Engineer: A tryptophan lies among the arginines and lysines of this site. What protein is it part of?

Analyst: The protein component of ribonuclease P from an Opitutae bacterium. All structures and effects on binding discussed here come from a predictive model, not from experiments.

Engineer: The target sequence is: MKHASPSLKLANQCFPQDSRLRKSYEFLAVRKNGRSLKTNLFWLQLMKDPESDWPAKIGIIASRRFGGAVARNRAKRRMREVFRRNKSLFPAGASMVVLPRRGMLKASFSSLENHFVDAVEKLSS

The starting design, an 86-residue minibinder, is: MFDDLLDKIFTMEEIKEFVISLIEQGYEVEVFPREALDENGKEFDELVLFVRKKNDDGSVTILEFIIKKDENGKEVAVLEEILYIN

The predicted pose of the binder on its target:
């Protein structure tokens, strides 16, 4: 671990741990235990650990059925930006898995953002 | 290579034979309920058949089938997603 218990200034400048799910067991846990919502823009699962106060995390799986590598990478970039812009709205302890769907290809950024935030609210309630 | 099987509807006999063949290839199988919301936000449960394998490069392949009833009430399995997780 590179992070010691530094001064308050250093802790604020140490950019937080990656907001991404990283390990396969993290993705598997969400795919198994998360509540699911499917739209034409994306399929979303959200798992919330009520005992956790960690910031929300996201994993994005753009499968080959979605499109070629360029389209998949663009989908990932768009979803990361949506997540980053709305991070304060997501419940603490939430882990989310997003599977982009073909409707995302034609969606404006604002439409995608609004649908995602709405979906998270539905899955959180 | 399972991509051509996406959205295929398997009879229960077909899925049994297919899953057995995947177990012979080293896949692990799990069945569990999962909470879902429909497009109107109404809660329902889906029955998930997970068929997964850790590949030599450390990635994980998952075939996700949803077990549901067709329009005639007959139980079927639908391959809804193939996930490759690094």
């Amino acid at each position: 671990m590179k992070h010691a218990s530094p001064s308050l200034k250093l802790a604020n400048q140490c950019f937080p741990q990656d907001s991404r799910l990283r390990k396969s067991y993290e993705f598997l846990a969400v795919r198994k235990n998360g509540r699911s919502l499917k739209t034409n823009l994306f399929w979303l699962q959200l798992m919330k650990d009520p005992e956790s106060d960690w910031p929300a995390k996201i994993g994005i799986i753009a499968s080959r059925r979605f499109g070629g590598a360029v389209a998949r990478n663009r989908a990932k970039r768009r979803m990361r930006e949506v997540f980053r812009r709305n991070k304060s709205l997501f419940p603490a302890g939430a882990s989310m898995v997003v599977l982009p769907r073909r409707g995302m290809l034609k969606a404006s950024f604002s439409s995608l953002e609004n649908h995602f935030v709405d979906a998270v609210e539905k899955l959180s309630s | 290579m399972f991509d051509d099987l996406l959205d295929k509807i398997f009879t229960m006999e077909e899925i049994k034979e297919f899953v057995i063949s995947l177990i012979e290839q080293g896949y692990e199988v799990e069945v569990f309920p999962r909470e879902a919301l429909d497009e109107n936000g109404k809660e329902f449960d889906e029955l998930v058949l997970f068929v997964r394998k850790k590949n030599d490069d450390g990635s994980v392949t998952i075939l996700e089938f949803i077990i549901k009833k067709d329009e005639n009430g007959k139980e079927v399995a639908v391959l809804e997603e193939i996930l490759y997780i690094n």

How do they meet?

Analyst: Binder residues 35 and 37 form backbone hydrogen bonds with target S36, pairing strand with strand. Binder acids meet the target's positive side chains, and binder E80 rests against that tryptophan, W43. The best design so far serves as our baseline.

Engineer: The first variant makes the binder substitutions R34N, F50W and L83I. R34 hydrogen-bonds to the backbone of target R31, F50 lies against target R31 and K32, and L83 against target R31, I61 and L99. What happens?

Analyst: It is strongly disfavored by the calculation. N34 adds hydrogen bonds and W50 reaches target L28, but I83 trades the leucine's partners for target F27. Poorer packing there may contribute, though the substitutions can't be separated.

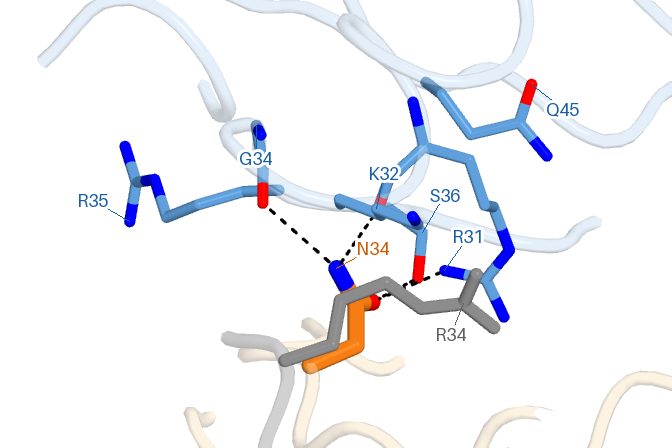
R34N near target R31, G34 and S36, with the old side chain gray, the new one orange and target residues blue. In every panel, a dashed line is a polar contact in that particular model; the discussion ignores those that don't recur across predictions.

Engineer: What about R34Y, E64D and L83R? Binder R34 and L83 contact target R31, and E64 forms a salt bridge with it.

Analyst: That is computed to be highly unfavorable. The binder adopts another pose, with Y34 near target R77 and R80, and R83 paired with target E81. Shortening an acid and adding positive charge beside target R31 plausibly undermines the original fit.

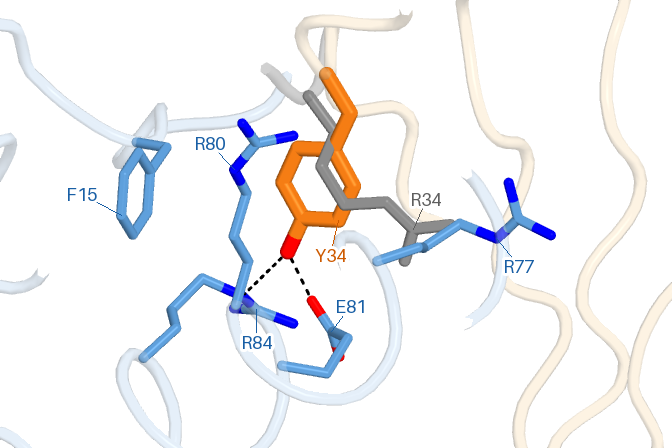
R34Y with target R77, R80, E81 and R84, the old binder laid onto the new pose.

Engineer: Next come E30Q, F32W and I85Y. Binder E30 and F32 meet target K32 through charge and packing, while I85 sits against target S24, F27 and I61.

Analyst: The calculation disfavors this heavily. Q30 keeps only a hydrogen bond to target K32, W32 still packs there, and Y85 loses target I61. The missing charge or the bulkier rings could be responsible.

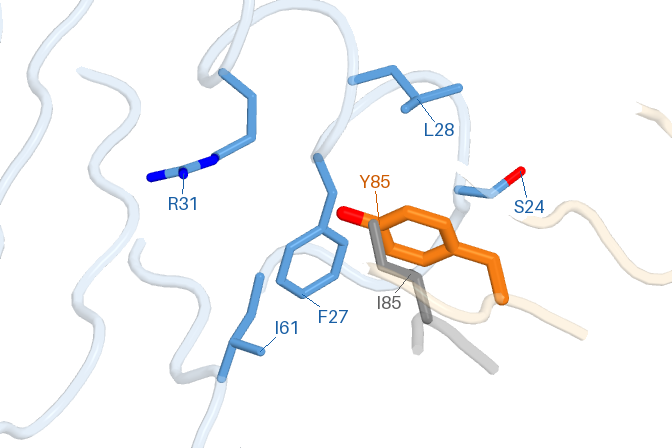
I85Y beside target S24, F27 and I61.

Engineer: And D3E, L37I and I85L? Binder D3 grazes target R64, L37 packs against target K122 and L123, and I85 occupies the patch around target F27.

Analyst: This variant is favored by the calculation and becomes the baseline. E3 forms a salt bridge with target R64, I37 keeps the strand pairing while touching target R35 and L123, and L85 meets target S24, F27 and L28. Binder E39 also gains contacts. Longer reach and reshaped nonpolar packing may both help.

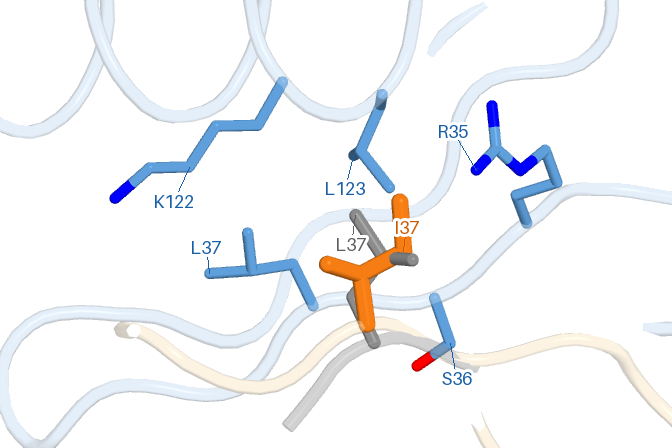
L37I among target R35, S36, K122 and L123.

Engineer: From there, take A36V and E39L. Binder A36 rests on target S36, and E39 touches target T39 while its backbone hydrogen-bonds to target K122.

Analyst: The computed effect is about neutral, so the baseline stands. V36 only brushes target S36, and L39 stays against target T39 without the hydrogen bond, which suggests that bond is dispensable.

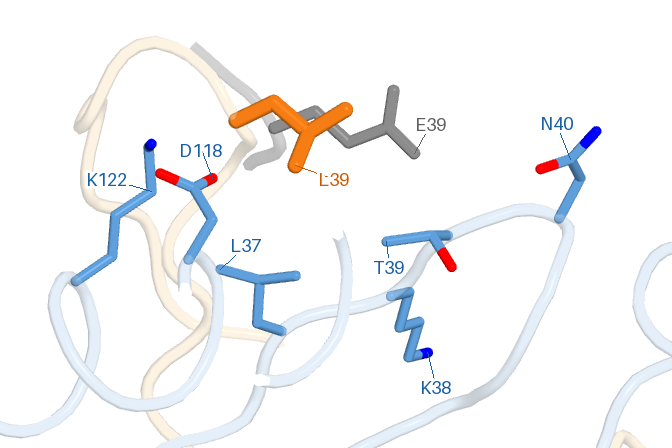
E39L near target T39 and K122.

Engineer: How do R34Y and I37T fare? Binder R34 binds the backbone of target R31, and I37 pairs with target S36 and packs on R35 and L123.

Analyst: They are sharply disfavored by the calculation. The pose shifts, placing Y34 against target F15 and R80, and T37 by target R72 and N73. Both variants with Y34 relocate, hinting that tyrosine fits the original site poorly, though neither isolates it.

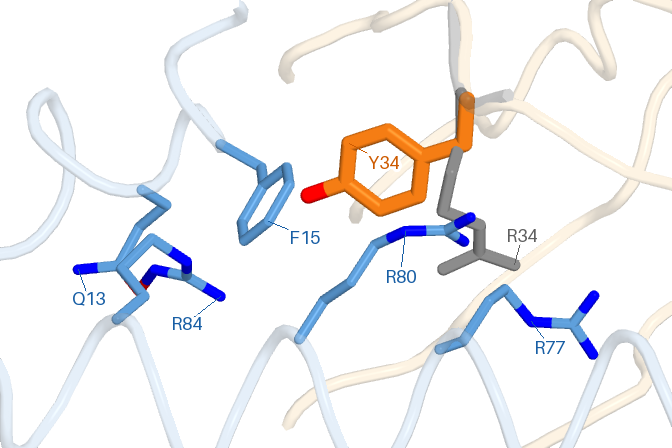
R34Y with target F15 and R80, the old binder laid onto the new pose.

Engineer: Consider F50G, E80K and I82K. Binder F50 lies on target K32, E80 pairs with target K38 and packs on W43, and I82 skims target S63.

Analyst: The set is computed to be very unfavorable. G50 has no lasting contact, K82 remains marginal, and K80 retains only a backbone hydrogen bond to target R65. Added lysines probably suit this positive surface badly, and glycine may weaken the binder's strand.

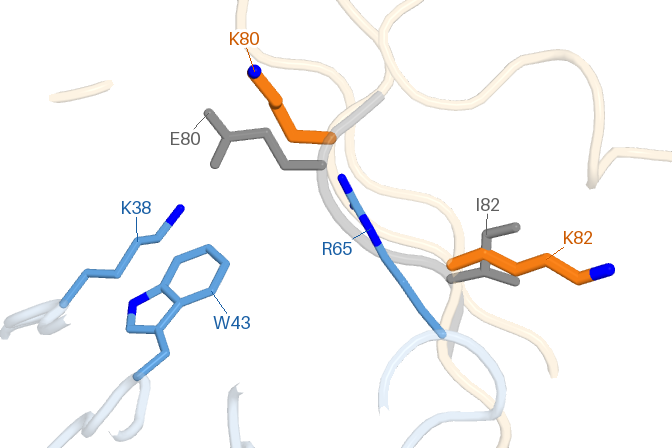
E80K and I82K with target K38, W43 and R65.

Engineer: Now F50Q and I66L. Binder F50 packs against target K32, and I66 hardly reaches target K38.

Analyst: The pair is computed to be favorable and is carried forward as the baseline. Q50 lightly touches target L28 and R31, and L66 makes no persistent contact. Elsewhere, binder R52 settles on target L28, E30 on target K32 and I37 on target K122, while E3 loses its salt bridge. Any benefit seems indirect, perhaps through neighbors repacking.

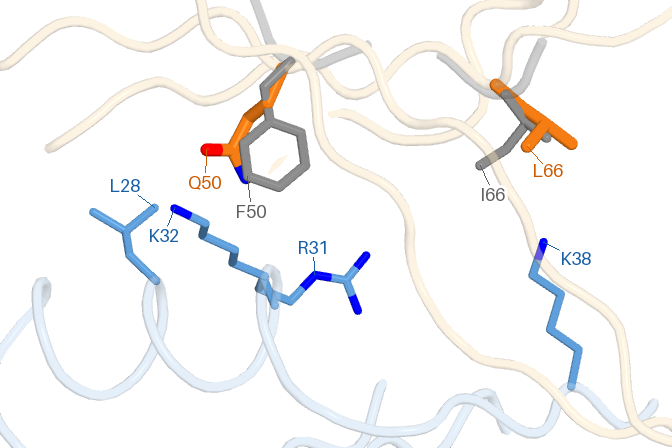
F50Q and I66L with target L28, R31, K32 and K38.

Engineer: What of L79Q and E80V? Binder L79 grazes target R65, while E80 engages target K38, W43 and R65.

Analyst: The calculation disfavors them. Q79 loses touch with the target, and V80 keeps the packing on target W43 but neither the salt bridge nor the backbone hydrogen bond. Nonpolar contact alone is probably insufficient there.

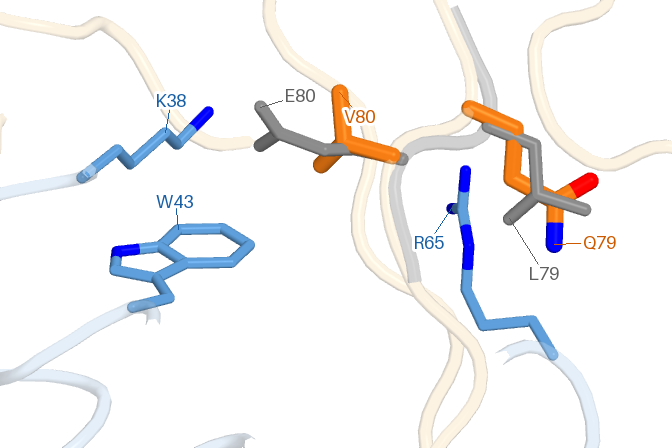
E80V and L79Q near target K38, W43 and R65.

Engineer: Another variant combines E39Y, L79D and E81Y. Binder E39 touches target T39 and K122, L79 brushes target R65, and E81 contacts target S63 and L99 and pairs with R101.

Analyst: It is disfavored by a wide margin in the calculation. Yet Y39 reaches target H115, D79 forms a salt bridge with target R65, and Y81 hydrogen-bonds to target R31. The R101 pairing goes, and binder L83 loses target R31. Crowding by Y81 is one possible explanation.

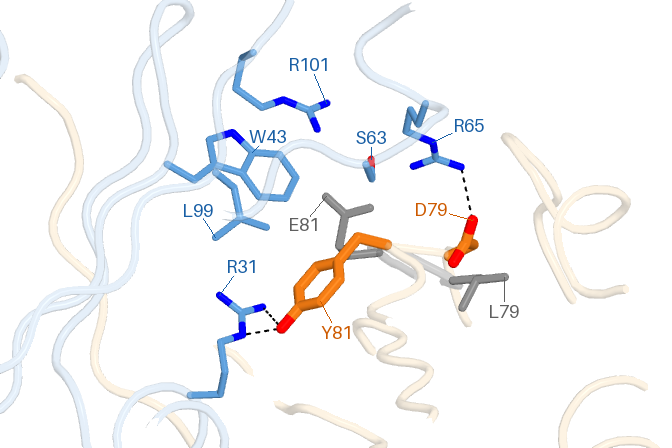
E81Y and L79D among target R31, R65, L99 and R101.

Engineer: Then D7E, P33M and Q50I? Binder D7 pairs with target R65, P33 skims target K32, and Q50 skims target L28 and R31.

Analyst: These are computed to be unfavorable. E7 preserves the salt bridge, while M33 and I50 stay at the margins. The contacts offer no clear explanation.

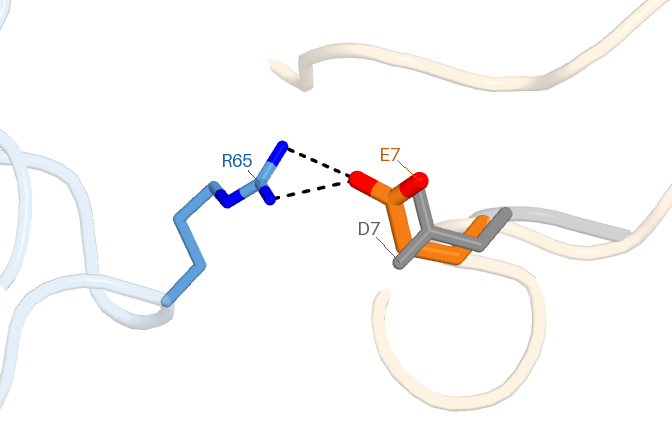
D7E beside target R65.

Engineer: Suppose we make F32D and I37D. Binder F32 packs on target K32, and I37 on target L37, K122 and L123.

Analyst: That is strongly disfavored by the calculation, and no reliable pose emerges. Even on a positive target, acids apparently can't replace these nonpolar side chains. Aspartate is also a poor strand former.

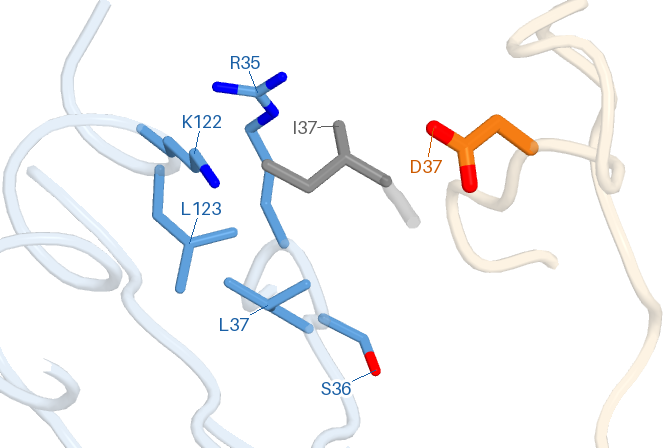
I37D with target S36, L37, K122 and L123, the variant laid onto the earlier design's pose.

Engineer: How about E3D, I37F and E46D? Binder E3 now barely reaches target R64, I37 lies by target L123, and E46 pairs with target K38.

Analyst: The calculation is roughly indifferent, so the baseline is unchanged. D3 forms a salt bridge with target R64, F37 keeps the strand pairing and packs on target R35 and L123, and D46 loses its salt bridge. Position 37 seems to accept a larger nonpolar group.

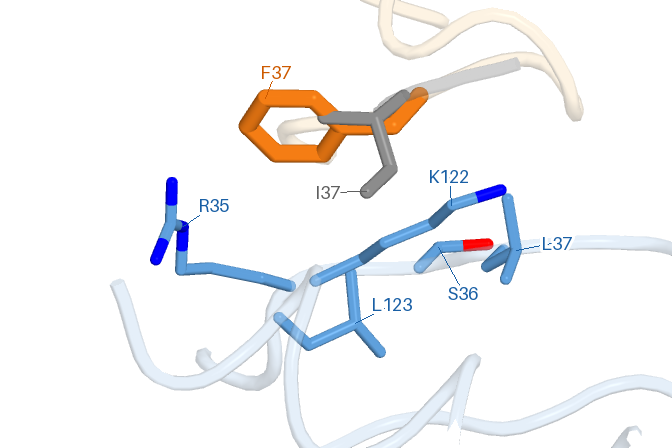
I37F against target R35, S36 and L123.

Engineer: Next are L5Y and L83M. Binder L5 has no regular partner, and L83 contacts target R31, I61 and L99.

Analyst: They are computed to make little difference and aren't kept. Y5 stays out of the interface, and M83 holds target R31 and I61. Flexible methionine can probably fill much of leucine's space.

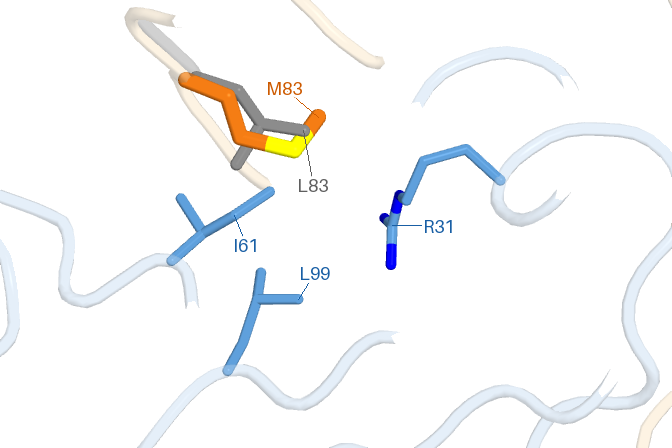
L83M with target R31, I61 and L99.

Engineer: And A36G with E81A? Binder A36 touches target S36, and E81 meets target S63, L99 and R101.

Analyst: The pair is neither favored nor disfavored by the calculation, and the baseline stays. G36 and A81 make only glancing contacts. The salt bridge to target R101 thus looks expendable, and its loss alone is unlikely to explain the E81Y variant.

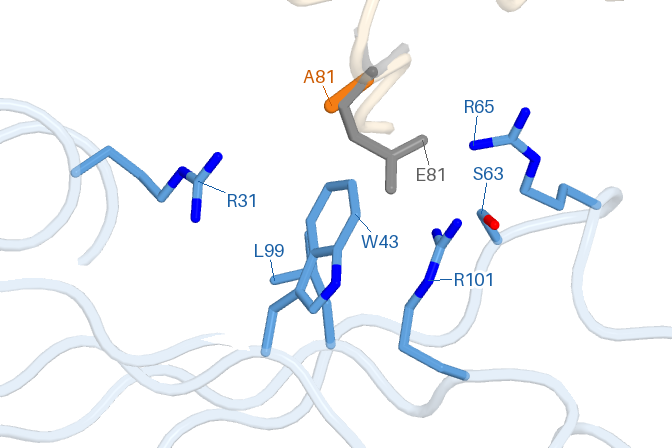
E81A near target R31, S63, L99 and R101.

Engineer: What follows from D7M and Q50F? Binder D7 forms a salt bridge with target R65, and Q50 lightly touches target L28 and R31.

Analyst: The variant is computed to be markedly unfavorable. M7 only grazes target R65, F50 packs on target R31 and K32, and binder R52 leaves target L28. Losing the charge pair while undoing part of an earlier gain could account for it.

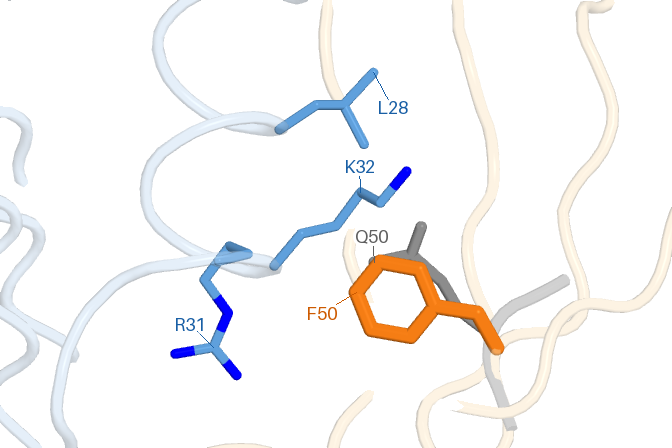
Q50F beside target L28, R31 and K32.

Engineer: Take E80Y and L83M. Binder E80 pairs with target K38 beside W43, and L83 packs on target R31, I61 and L99.

Analyst: This is disfavored by the calculation. M83 keeps those partners, and Y80 retains target W43 and hydrogen-bonds to target R31, but loses the salt bridge. Since M83 appears tolerated in an earlier variant, the missing acid is the likelier cause.

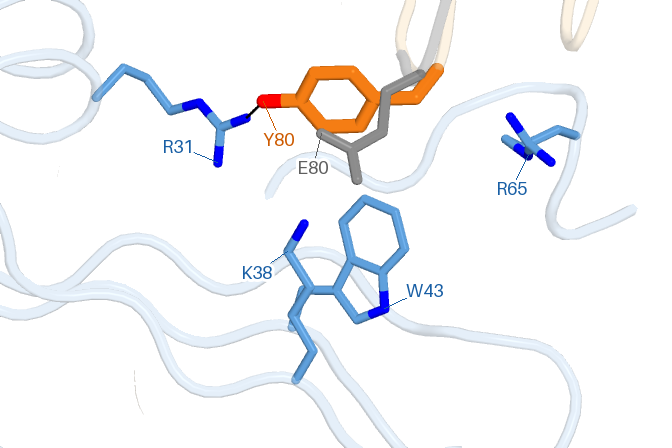
E80Y among target R31, K38, W43 and R65.

Engineer: What about F32Y and R52Y? Binder F32 lies against target K32, and R52 against target L28.

Analyst: Together they are computed to be unfavorable. Y32 still packs on target K32, but Y52 has no stable contact. Leaving target L28 less covered may matter, although the added hydroxyl at 32 can't be ruled out.

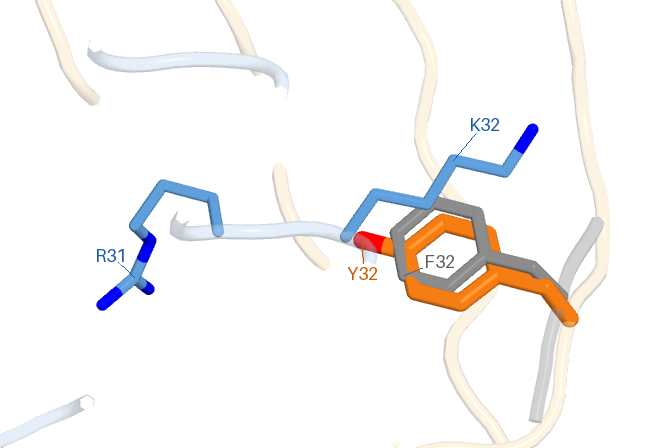
F32Y next to target R31 and K32.

Engineer: Which design is best overall?

Analyst: The one carrying D3E, L37I, F50Q, I66L and I85L. The calculation favors it strongly over the start, and its predicted interface is confident.

Its sequence is: MFEDLLDKIFTMEEIKEFVISLIEQGYEVEVFPREAIDENGKEFDELVLQVRKKNDDGSVTILEFLIKKDENGKEVAVLEEILYLN

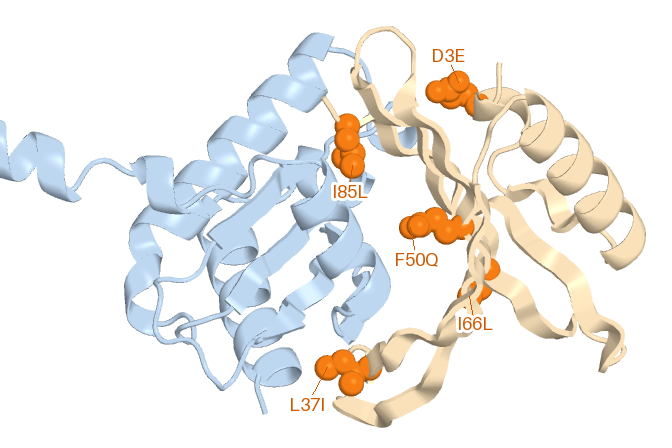
The whole final complex, target pale blue and binder pale orange, with side chains that differ from the start as orange spheres.

Engineer: So what does this target want from a binder?

Analyst: The predictions favor a strand paired with target S36, flanked by acids and nonpolar packing, though grouped substitutions make each position's role an inference. Glutamate at binder position 80, facing target K38 and W43, has the most consistent support. The best design also keeps acids at 7, 30 and 64 for target R65, K32 and R31, and arginine at 34 for the backbone of target R31.

For packing, the predictions favor nonpolar side chains at binder 37 by target L123, phenylalanine at 32 on target K32, leucine or methionine at 83 by target I61, and leucine at 85 by target F27. Glutamine at 50, with binder R52 on target L28, accompanies a gain, while 36 tolerates glycine or valine and 81 tolerates alanine.

They argue against adding positive charge at 80, 82 or 83, putting acids at 32 and 37, or placing tyrosine at 34, 80, 81 or 85. New contacts alone don't guarantee better predicted binding.